# Designing a Minibinder for an LprI-like Protein

The target is the lysozyme inhibitor LprI-like N-terminal domain-containing protein from Pseudomonadota.

Target sequence: MCRMKTLKRFSAALAIAAASHAASAHETGLSKQHAACMDKSGGVTMGMIECITAENHRQDALLNKAYKALMAELPPPRKTQLQEAQRAWIKYRDANCAFYDDPDGGTLARVNANSCMMAATADRARELESFRQ

Starting binder sequence: MLERVVRAAGDEELMSVYARVPSAGADGADDPEFRREFKELAREYLRLSSDGGSTKEERKRALAAVRDFVTEYRLRNL

Folding the sequences together gives this model.
């Protein structure tokens, strides 16, 4: 079955109005620790960013583990392809999530940009993991 | 540890940049040269952020320097 990641399928423009009605933490690969942390934050911006940053580091660790395992296993031309894809993905993720940080959107825009980074990293970690045998 | 420096600062923008730093145990996270350079750039940003005489553009440039350093490091070490 095709993965149903609605955050990636929504247009950046006015995505908040059509928000995330298919995505959940367990389907995105986010930890139960993240959900509990966000609940405890009570919607306070700095608390939310702390939760998102901690989860992003957990997902980044999973991503790097999967990438290193693949690089150890792949034949050289496939290593080059994966490295090129990963370089392009980092540039895309950073630019795309920076677009979420609307300079006129206040602290909510910053939360949304951080959430974009976390979700994209989690998605890529699961995608790289799916390439492993 | 970088996390303690960033958290003690209480700065939302630096925390957002910190999210891009390689996780503990990953390549780069244990690199003492990376950690030293990150701290130097972050301290400069924080110094400007607490300086009533600094401009918004100076602060933005300093923050961008931290972010760009992290991105370039990650791209080099793929």
């Amino acid at each position: 079955m095709c993965r149903m990641k609605t955050l990636k399928r929504f247009s950046a423009a006015l995505a908040i109005a059509a928000a995330s009605h298919a995505a959940s933490a367990h389907e995105t690969g986010l930890s139960k620790q993240h959900a509990a942390c966000m609940d405890k934050s009570g919607g306070v911006t700095m608390g939310m960013i702390e939760c998102i940053t901690a989860e992003n580091h957990r997902q980044d660790a999973l991503l790097n583990k999967a990438y290193k395992a693949l690089m150890a296993e792949l034949p050289p031309p496939r290593k080059t392809q994966l490295q090129e894809a990963q370089r392009a993905w980092i540039k895309y993720r950073d630019a795309n999530c920076a677009f979420y940080d609307d300079p006129d959107g206040g602290t909510l825009a910053r939360v949304n940009a951080n959430s974009c980074m976390m979700a994209a990293t989690a998605d890529r970690a699961r995608e790289l993991e799916s390439f492993r045998q | 540890m970088l996390e303690r420096v960033v958290r003690a600062a209480g700065d939302e923008e630096l925390m957002s940049v910190y999210a891009r730093v390689p996780s503990a145990g990953a390549d780069g996270a244990d690199d003492p040269e990376f950690r030293r350079e990150f701290k130097e750039l972050a301290r400069e940003y924080l110094r400007l952020s607490s300086d009533g005489g600094s401009t918004k553009e100076e602060r933005k440039r300093a923050l961008a320097a931290v972010r760009d350093f992290v991105t370039e490091y990650r791209l080099r070490n793929l």

Every structure here, and every verdict on whether a mutation strengthens, weakens or maintains binding, is computed rather than measured.

## Trial 1

The binder mutations S16→D, in helix 2, and S23→R, in the following loop, give a large predicted loss. Originally, S16 hydrogen-bonds to target N114, while S23 nestles against target A61 and hydrogen-bonds to it and D60. The variant cannot be placed reliably, so it is only an inference that these sites favor small, neutral side chains.

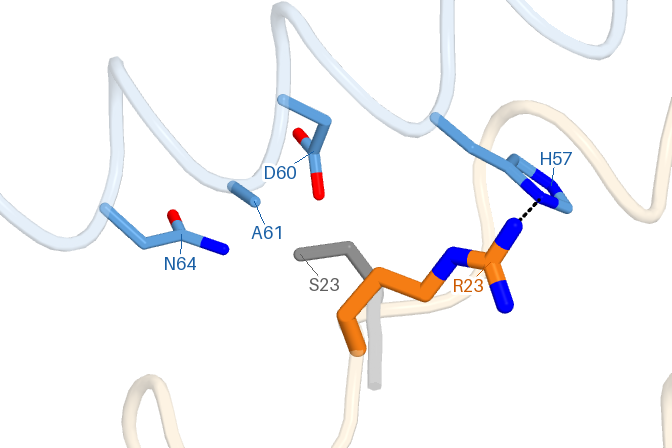
Binder S23→R, with the old side chain gray, the new one orange, and target H57, D60, A61 and N64 blue. These views use one predicted model apiece and draw its polar contacts as dashes; a bond that most other predictions lack is treated as absent in the text.

## Trial 2

With E12→I in helix 2, P22→L in the loop and T71→H in helix 4, the binder falls far behind in the prediction. Beforehand, E12 rests against target M46 and I49, P22 grazes target D60, and T71 hydrogen-bonds to target D94. No dependable complex emerges to show which mutation does the harm.

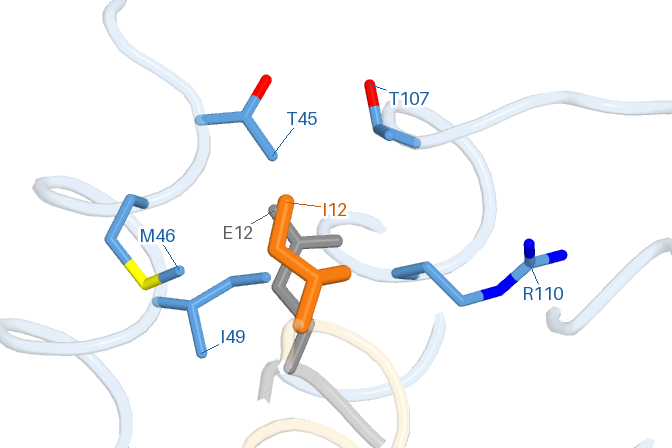
Binder E12→I beside target M46, I49 and R110.

## Trial 3

Pairing E12→P with S23→R underperforms in silico. Proline still meets target M46 and I49, but R23 exchanges the serine's bonds to target D60 and A61 for a hydrogen bond and packing with H57. Binder M15 also loses target I49, and binder A19 its bond to target N56, suggesting that helix 2 sits differently.

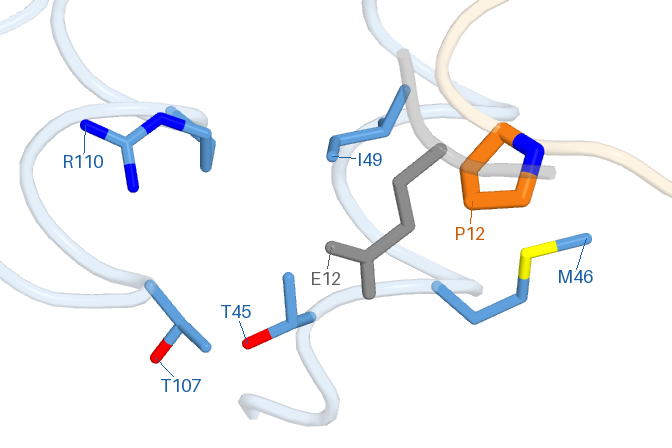
Binder E12→P near target M46, I49 and R110.

## Trial 4

M15→A in helix 2 and R74→Y in helix 4 bring a large predicted loss. M15 spreads across target M46, I49 and T53, and R74 forms a salt bridge with target D60. The variant's placement is uncertain, but alanine lacks the reach for the first role and tyrosine the charge for the second.

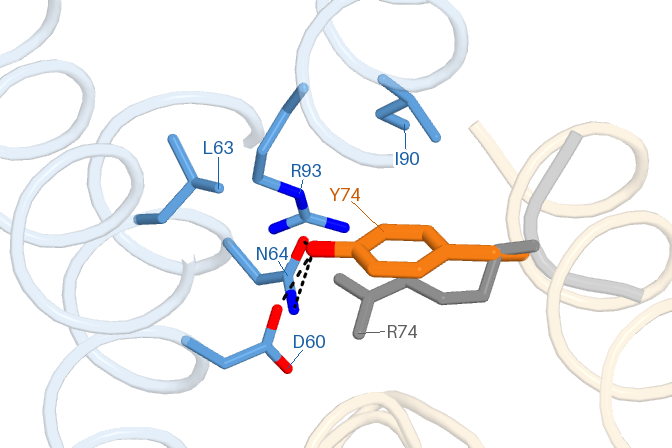
Binder R74→Y among target D60, N64, I90 and R93.

## Trial 5

The variant carrying R20→Q in helix 2 and R74→H comes out behind in the prediction. Q20 preserves the arginine's contact with target M117, whereas H74 leans on target I90 and gives up the salt bridge to D60. Histidine is shorter and mostly uncharged, making the missing bridge a plausible cause, although the mutations are not tested separately.

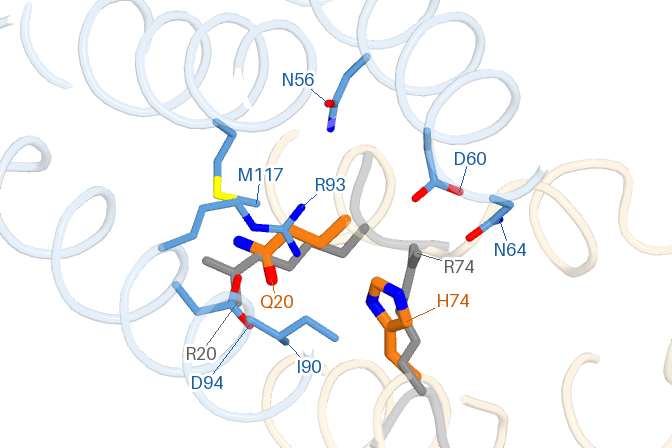
Binder R74→H and R20→Q with target D60, I90, D94 and M117.

## Trial 6

Combining M15→A with P22→V underperforms by a wide margin in silico. Alanine removes most of the side chain covering target M46, I49 and T53, and valine replaces a proline that only skims target D60. With no trustworthy model of the complex, lost hydrophobic contact and a looser loop are both possible explanations.

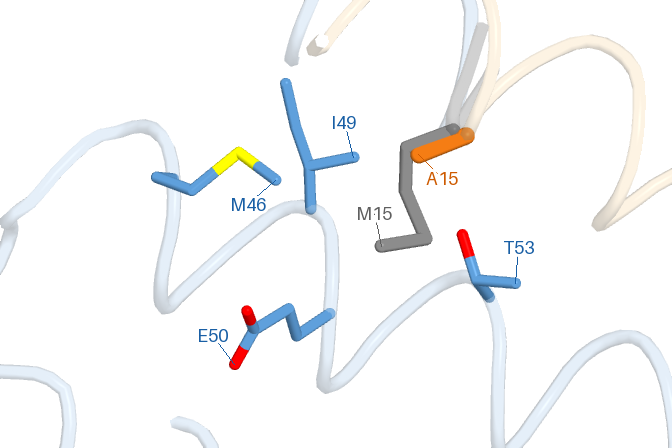
Binder M15→A, laid onto the earlier design's pose, with target M46, I49, E50 and T53.

## Trial 7

The loop mutations D11→P, S23→D and L78→I produce a large predicted loss. Binder D11 hardly reaches target M46, but S23 bonds to target D60 and A61, and the terminal L78 lies among target Y67, Q86, R87 and I90. Aspartate may be repelled by D60, and isoleucine may fit the leucine's site poorly, though no reliable structure is available to check either idea.

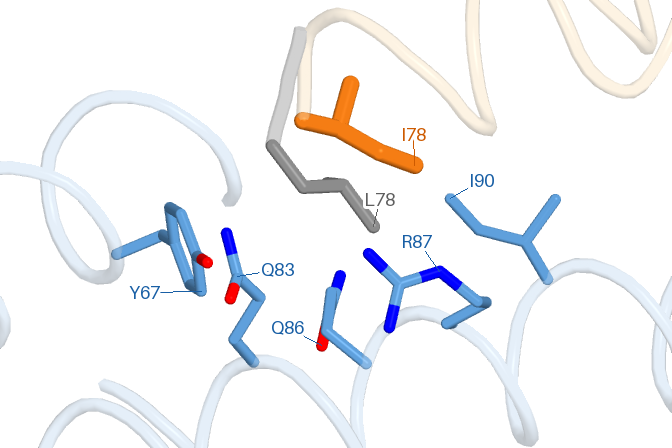
Binder L78→I, superimposed on the earlier design's pose, with target Y67, Q83, Q86, R87 and I90.

## Trial 8

A19→R in helix 2 and V21→R in the loop leave the prediction about level. R19 keeps target T53, reaches I49 and shifts its backbone hydrogen bond from N56 to H57, while R21 loses its own bond to H57. Binder E12 lets go of target M46 and I49, so gains and losses may cancel. The starting sequence remains the best design so far.

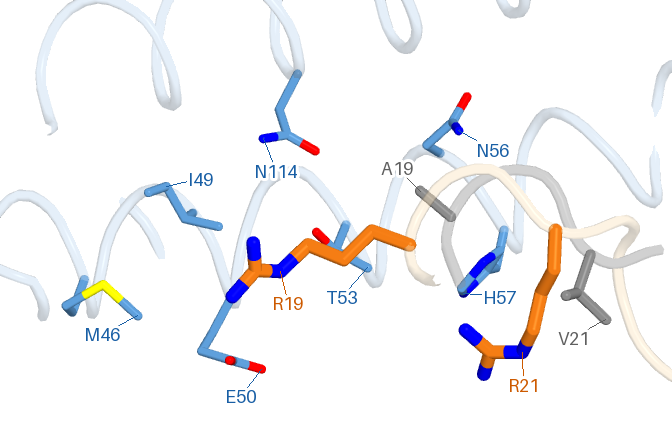
Binder A19→R and V21→R with target I49, T53, N56 and H57.

## Trial 9

R7→K in helix 1 and E12→I yield a predicted gain, and both are carried forward. Position 7 has no persistent target contact before or after. I12 retains target M46 and I49 and adds R110, and a nonpolar side chain plausibly suits this greasy patch better than glutamate. Binder R20 also gains a salt bridge to target D94, and binder R74 a hydrogen bond to target N64. The loss in trial 2 therefore probably involves the mutations accompanying E12→I there.

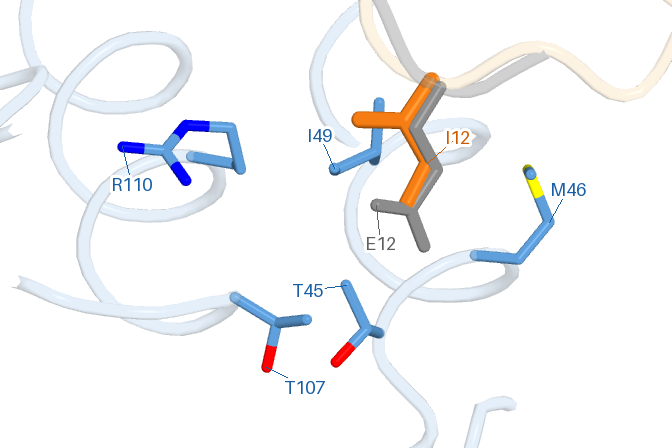
Binder E12→I with target T45, M46, I49 and R110.

## Trial 10

V21→I, T71→I and R74→K put the variant far behind the best design so far in the prediction. I21 loses the backbone hydrogen bond to target H57. I71 touches target D94 but has no hydroxyl to bond with it, and K74 keeps the bridge to target D60 while dropping the bond to N64. Modest substitutions may thus add up to a costly loss of hydrogen bonding.

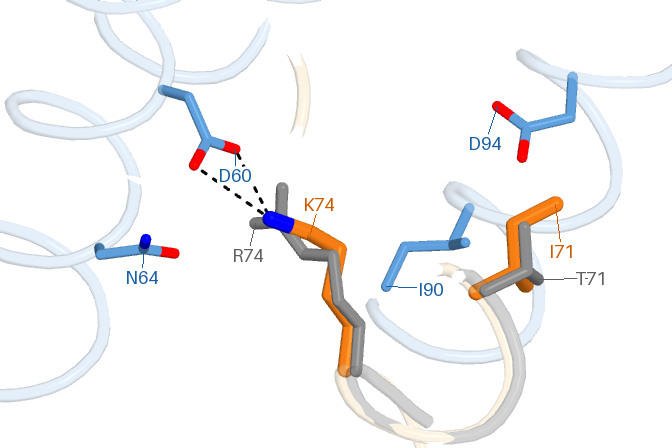
Binder R74→K and T71→I with target D60, N64, I90 and D94.

## Trial 11

I12→P and M15→A, joined by F69→L in helix 4, underperform heavily in silico. P12 holds target M46 but loses I49 and R110, and A15 merely brushes target T53, where methionine spans M46, I49, E50 and T53. Position 69 makes no lasting target contact in either form. Thinner hydrophobic cover along helix 2 is the likeliest explanation.

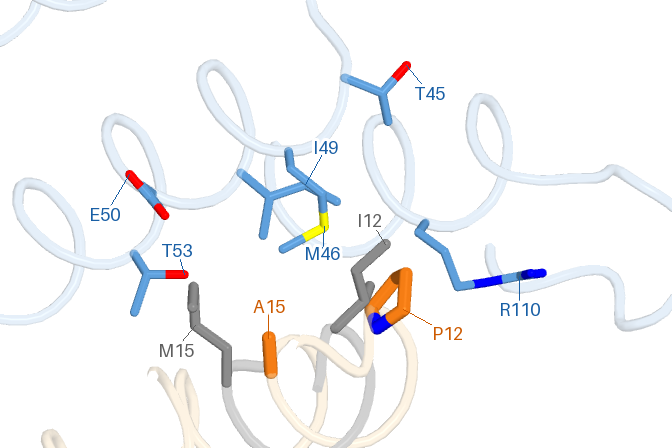
Binder I12→P and M15→A with target M46, I49, E50, T53 and R110.

## Trial 12

With A24→K in the loop and T71→R and L75→I in helix 4, the binder comes out ahead in the prediction and becomes the best design so far. R71 trades the threonine's hydrogen bond for packing against target I90 and D94, where a positive charge may be welcome. I75 keeps the leucine's contacts with target R87 and I90 and adds K91. Position 24 has no regular partner either way, though nearby binder A19 and S23 gain contacts with target H57. No mutation can be credited alone.

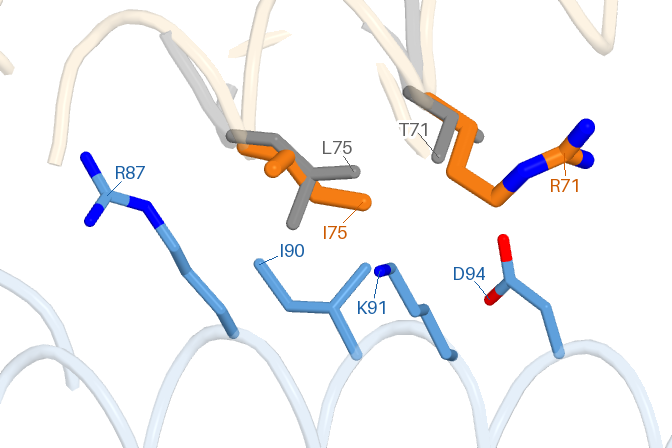
Binder L75→I and T71→R facing target R87, I90, K91 and D94.

## Trial 13

V5→F in helix 1 and R35→A in helix 3 make essentially no difference in silico, and are not kept. Neither position engages the target consistently, before or after. Indirect shifts appear to balance: binder A26 gains target H57, for example, while binder D27 loses a salt bridge to target K68.

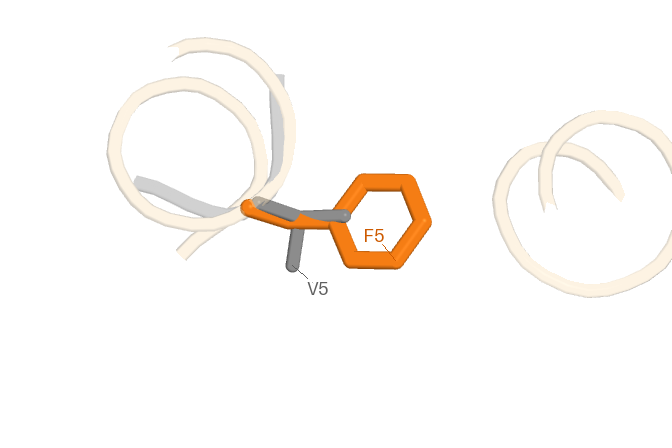
Binder V5→F, with no target residue close enough to draw.

## Trial 14

The loop mutations P22→H and D27→W lead to a large predicted loss. Position 22 moves its glancing contact from target D60 to H57. W27 meets target N64 and Y67 but forfeits the salt bridge to K68, and binder M15 loses target M46 and I49. The new aromatic contacts apparently cannot make up for this.

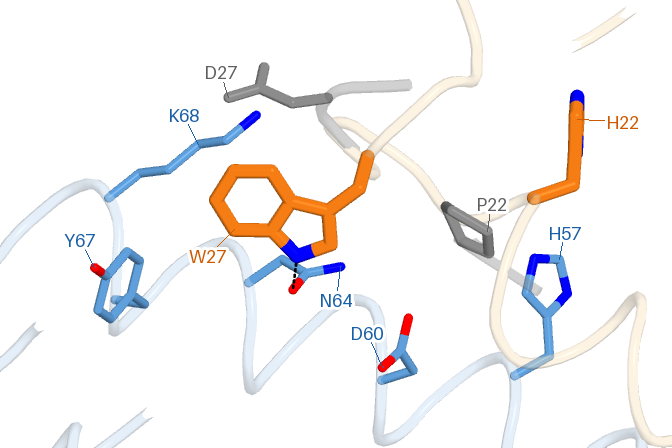
Binder D27→W and P22→H with target H57, D60, N64, Y67 and K68.

## Trial 15

Y18→G and A19→S in helix 2, together with I75→D, finish far behind in the prediction. Y18 and A19 both lie against target T53 and make backbone hydrogen bonds to target H57. The variant has no convincing placement, but glycine removes an aromatic ring and may weaken the helix, while aspartate puts a charge where I75 covers the nonpolar target I90.

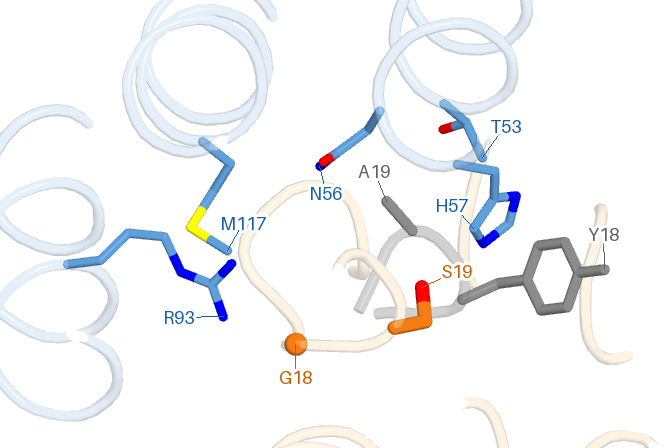
Binder A19→S and Y18→G, laid onto the earlier design's pose, with target T53, N56 and H57.

## Trial 16

D11→M, M15→Y and R71→K sharply underperform in silico. M11 loses the aspartate's faint contact with target M46, Y15 keeps target M46 and I49 but swaps T53 for E50, and K71 retains target D94 without I90. Binder E13 also loses its salt bridge to target R110, and binder A19 its bond to target H57. The rigid tyrosine ring may be displacing helix 2.

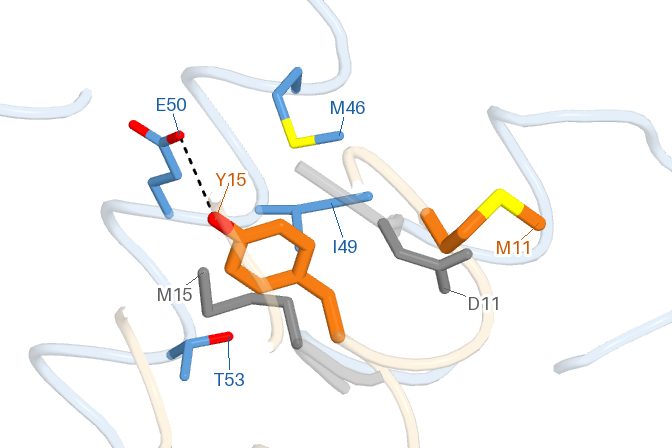
Binder M15→Y and D11→M with target M46, I49, E50 and T53.

## Trial 17

V5→F in helix 1 and V66→A in helix 4 give a predicted gain, and both join the best design so far. Neither position has a stable target contact in either form. Binder I12 regains target M46 and loses R110, while binder M15 loses target M46, which does not explain the result. The neutral trial 13, also containing V5→F, hints that V66→A or the pairing matters, perhaps through the binder's internal packing.

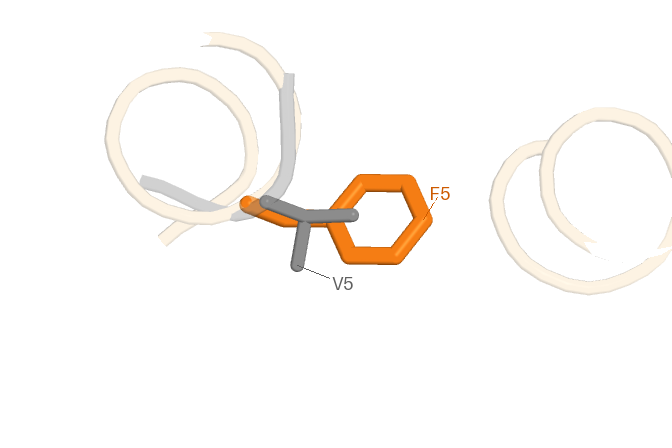
Binder V5→F, too distant from the target for any of its residues to appear.

## Trial 18

Introducing I12→P and I75→R causes a large predicted loss. The isoleucines cover separate patches, I12 on target M46 and I49, and I75 on target R87, I90 and K91. The new complex is too uncertain to interpret, but proline offers less nonpolar reach, and arginine could be repelled by R87 and K91.

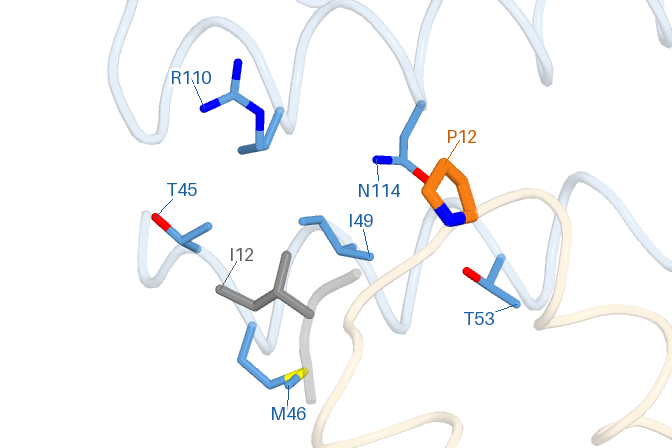
Binder I12→P, superimposed on the earlier design's pose, with target M46, I49 and R110.

## Trial 19

M15→A, with L63→I and I75→Y in helix 4, comes out far behind in the prediction. A15 touches target M46 in place of I49 and T53. Y75 keeps packing against target R87 and I90, but loses K91 and the backbone hydrogen bond to R87. Position 63 has no sustained target contact before or after, so the other two mutations are the likelier causes.

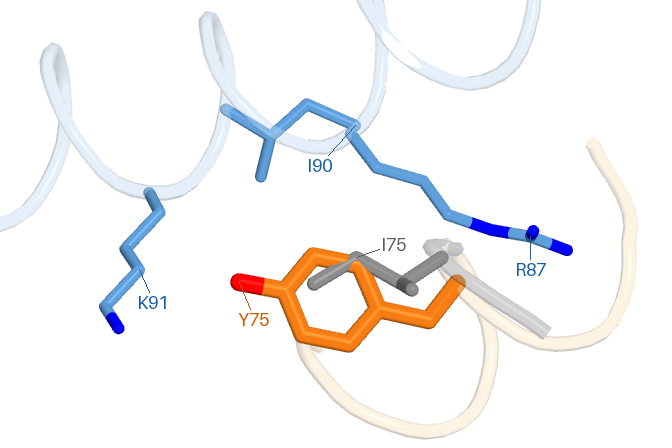
Binder I75→Y against target R87, I90 and K91.

## What the target wants from a binder

The best design overall comes from trial 17 and far outperforms the start in silico, with a confidently predicted interface. It carries V5→F, R7→K, E12→I, A24→K, V66→A, T71→R and L75→I.

Final binder sequence: MLERFVKAAGDIELMSVYARVPSKGADGADDPEFRREFKELAREYLRLSSDGGSTKEERKRALAAARDFVREYRIRNL

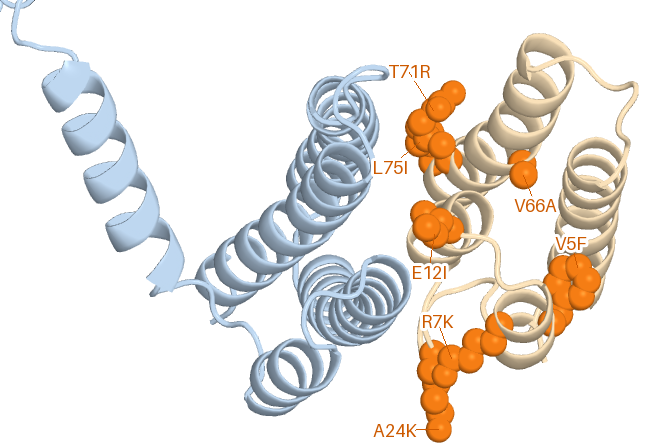
The final complex, with the target pale blue, the binder pale orange and side chains that differ from the start as orange spheres.

Because mutations always come in groups, preferences at single positions are inferences. On helix 2, the predictions favor substantial aliphatic side chains, I12 and M15, over target M46, I49 and T53. They also favor retaining S16 for its hydrogen bond to target N114, Y18 and A19 beside target T53 and H57, and R20 against target M117. In the loop, the small, polar S23 bonds to target D60, A61 and N64, and the acidic D27 pairs with target K68.

On helix 4, the favored design places arginines at 71 and 74 opposite target D94 and D60. Branched nonpolar side chains complete the interface, with I75 on target R87, I90 and K91, and the terminal L78 on target Y67, Q86 and R87. Positions away from the interface, such as 5 and 66, can matter too.

The predictions disfavor designs with proline at binder position 12, alanine or tyrosine at 15, a replacement for P22, a charge at 23, a substitute for R74, or a charged or aromatic residue at 75.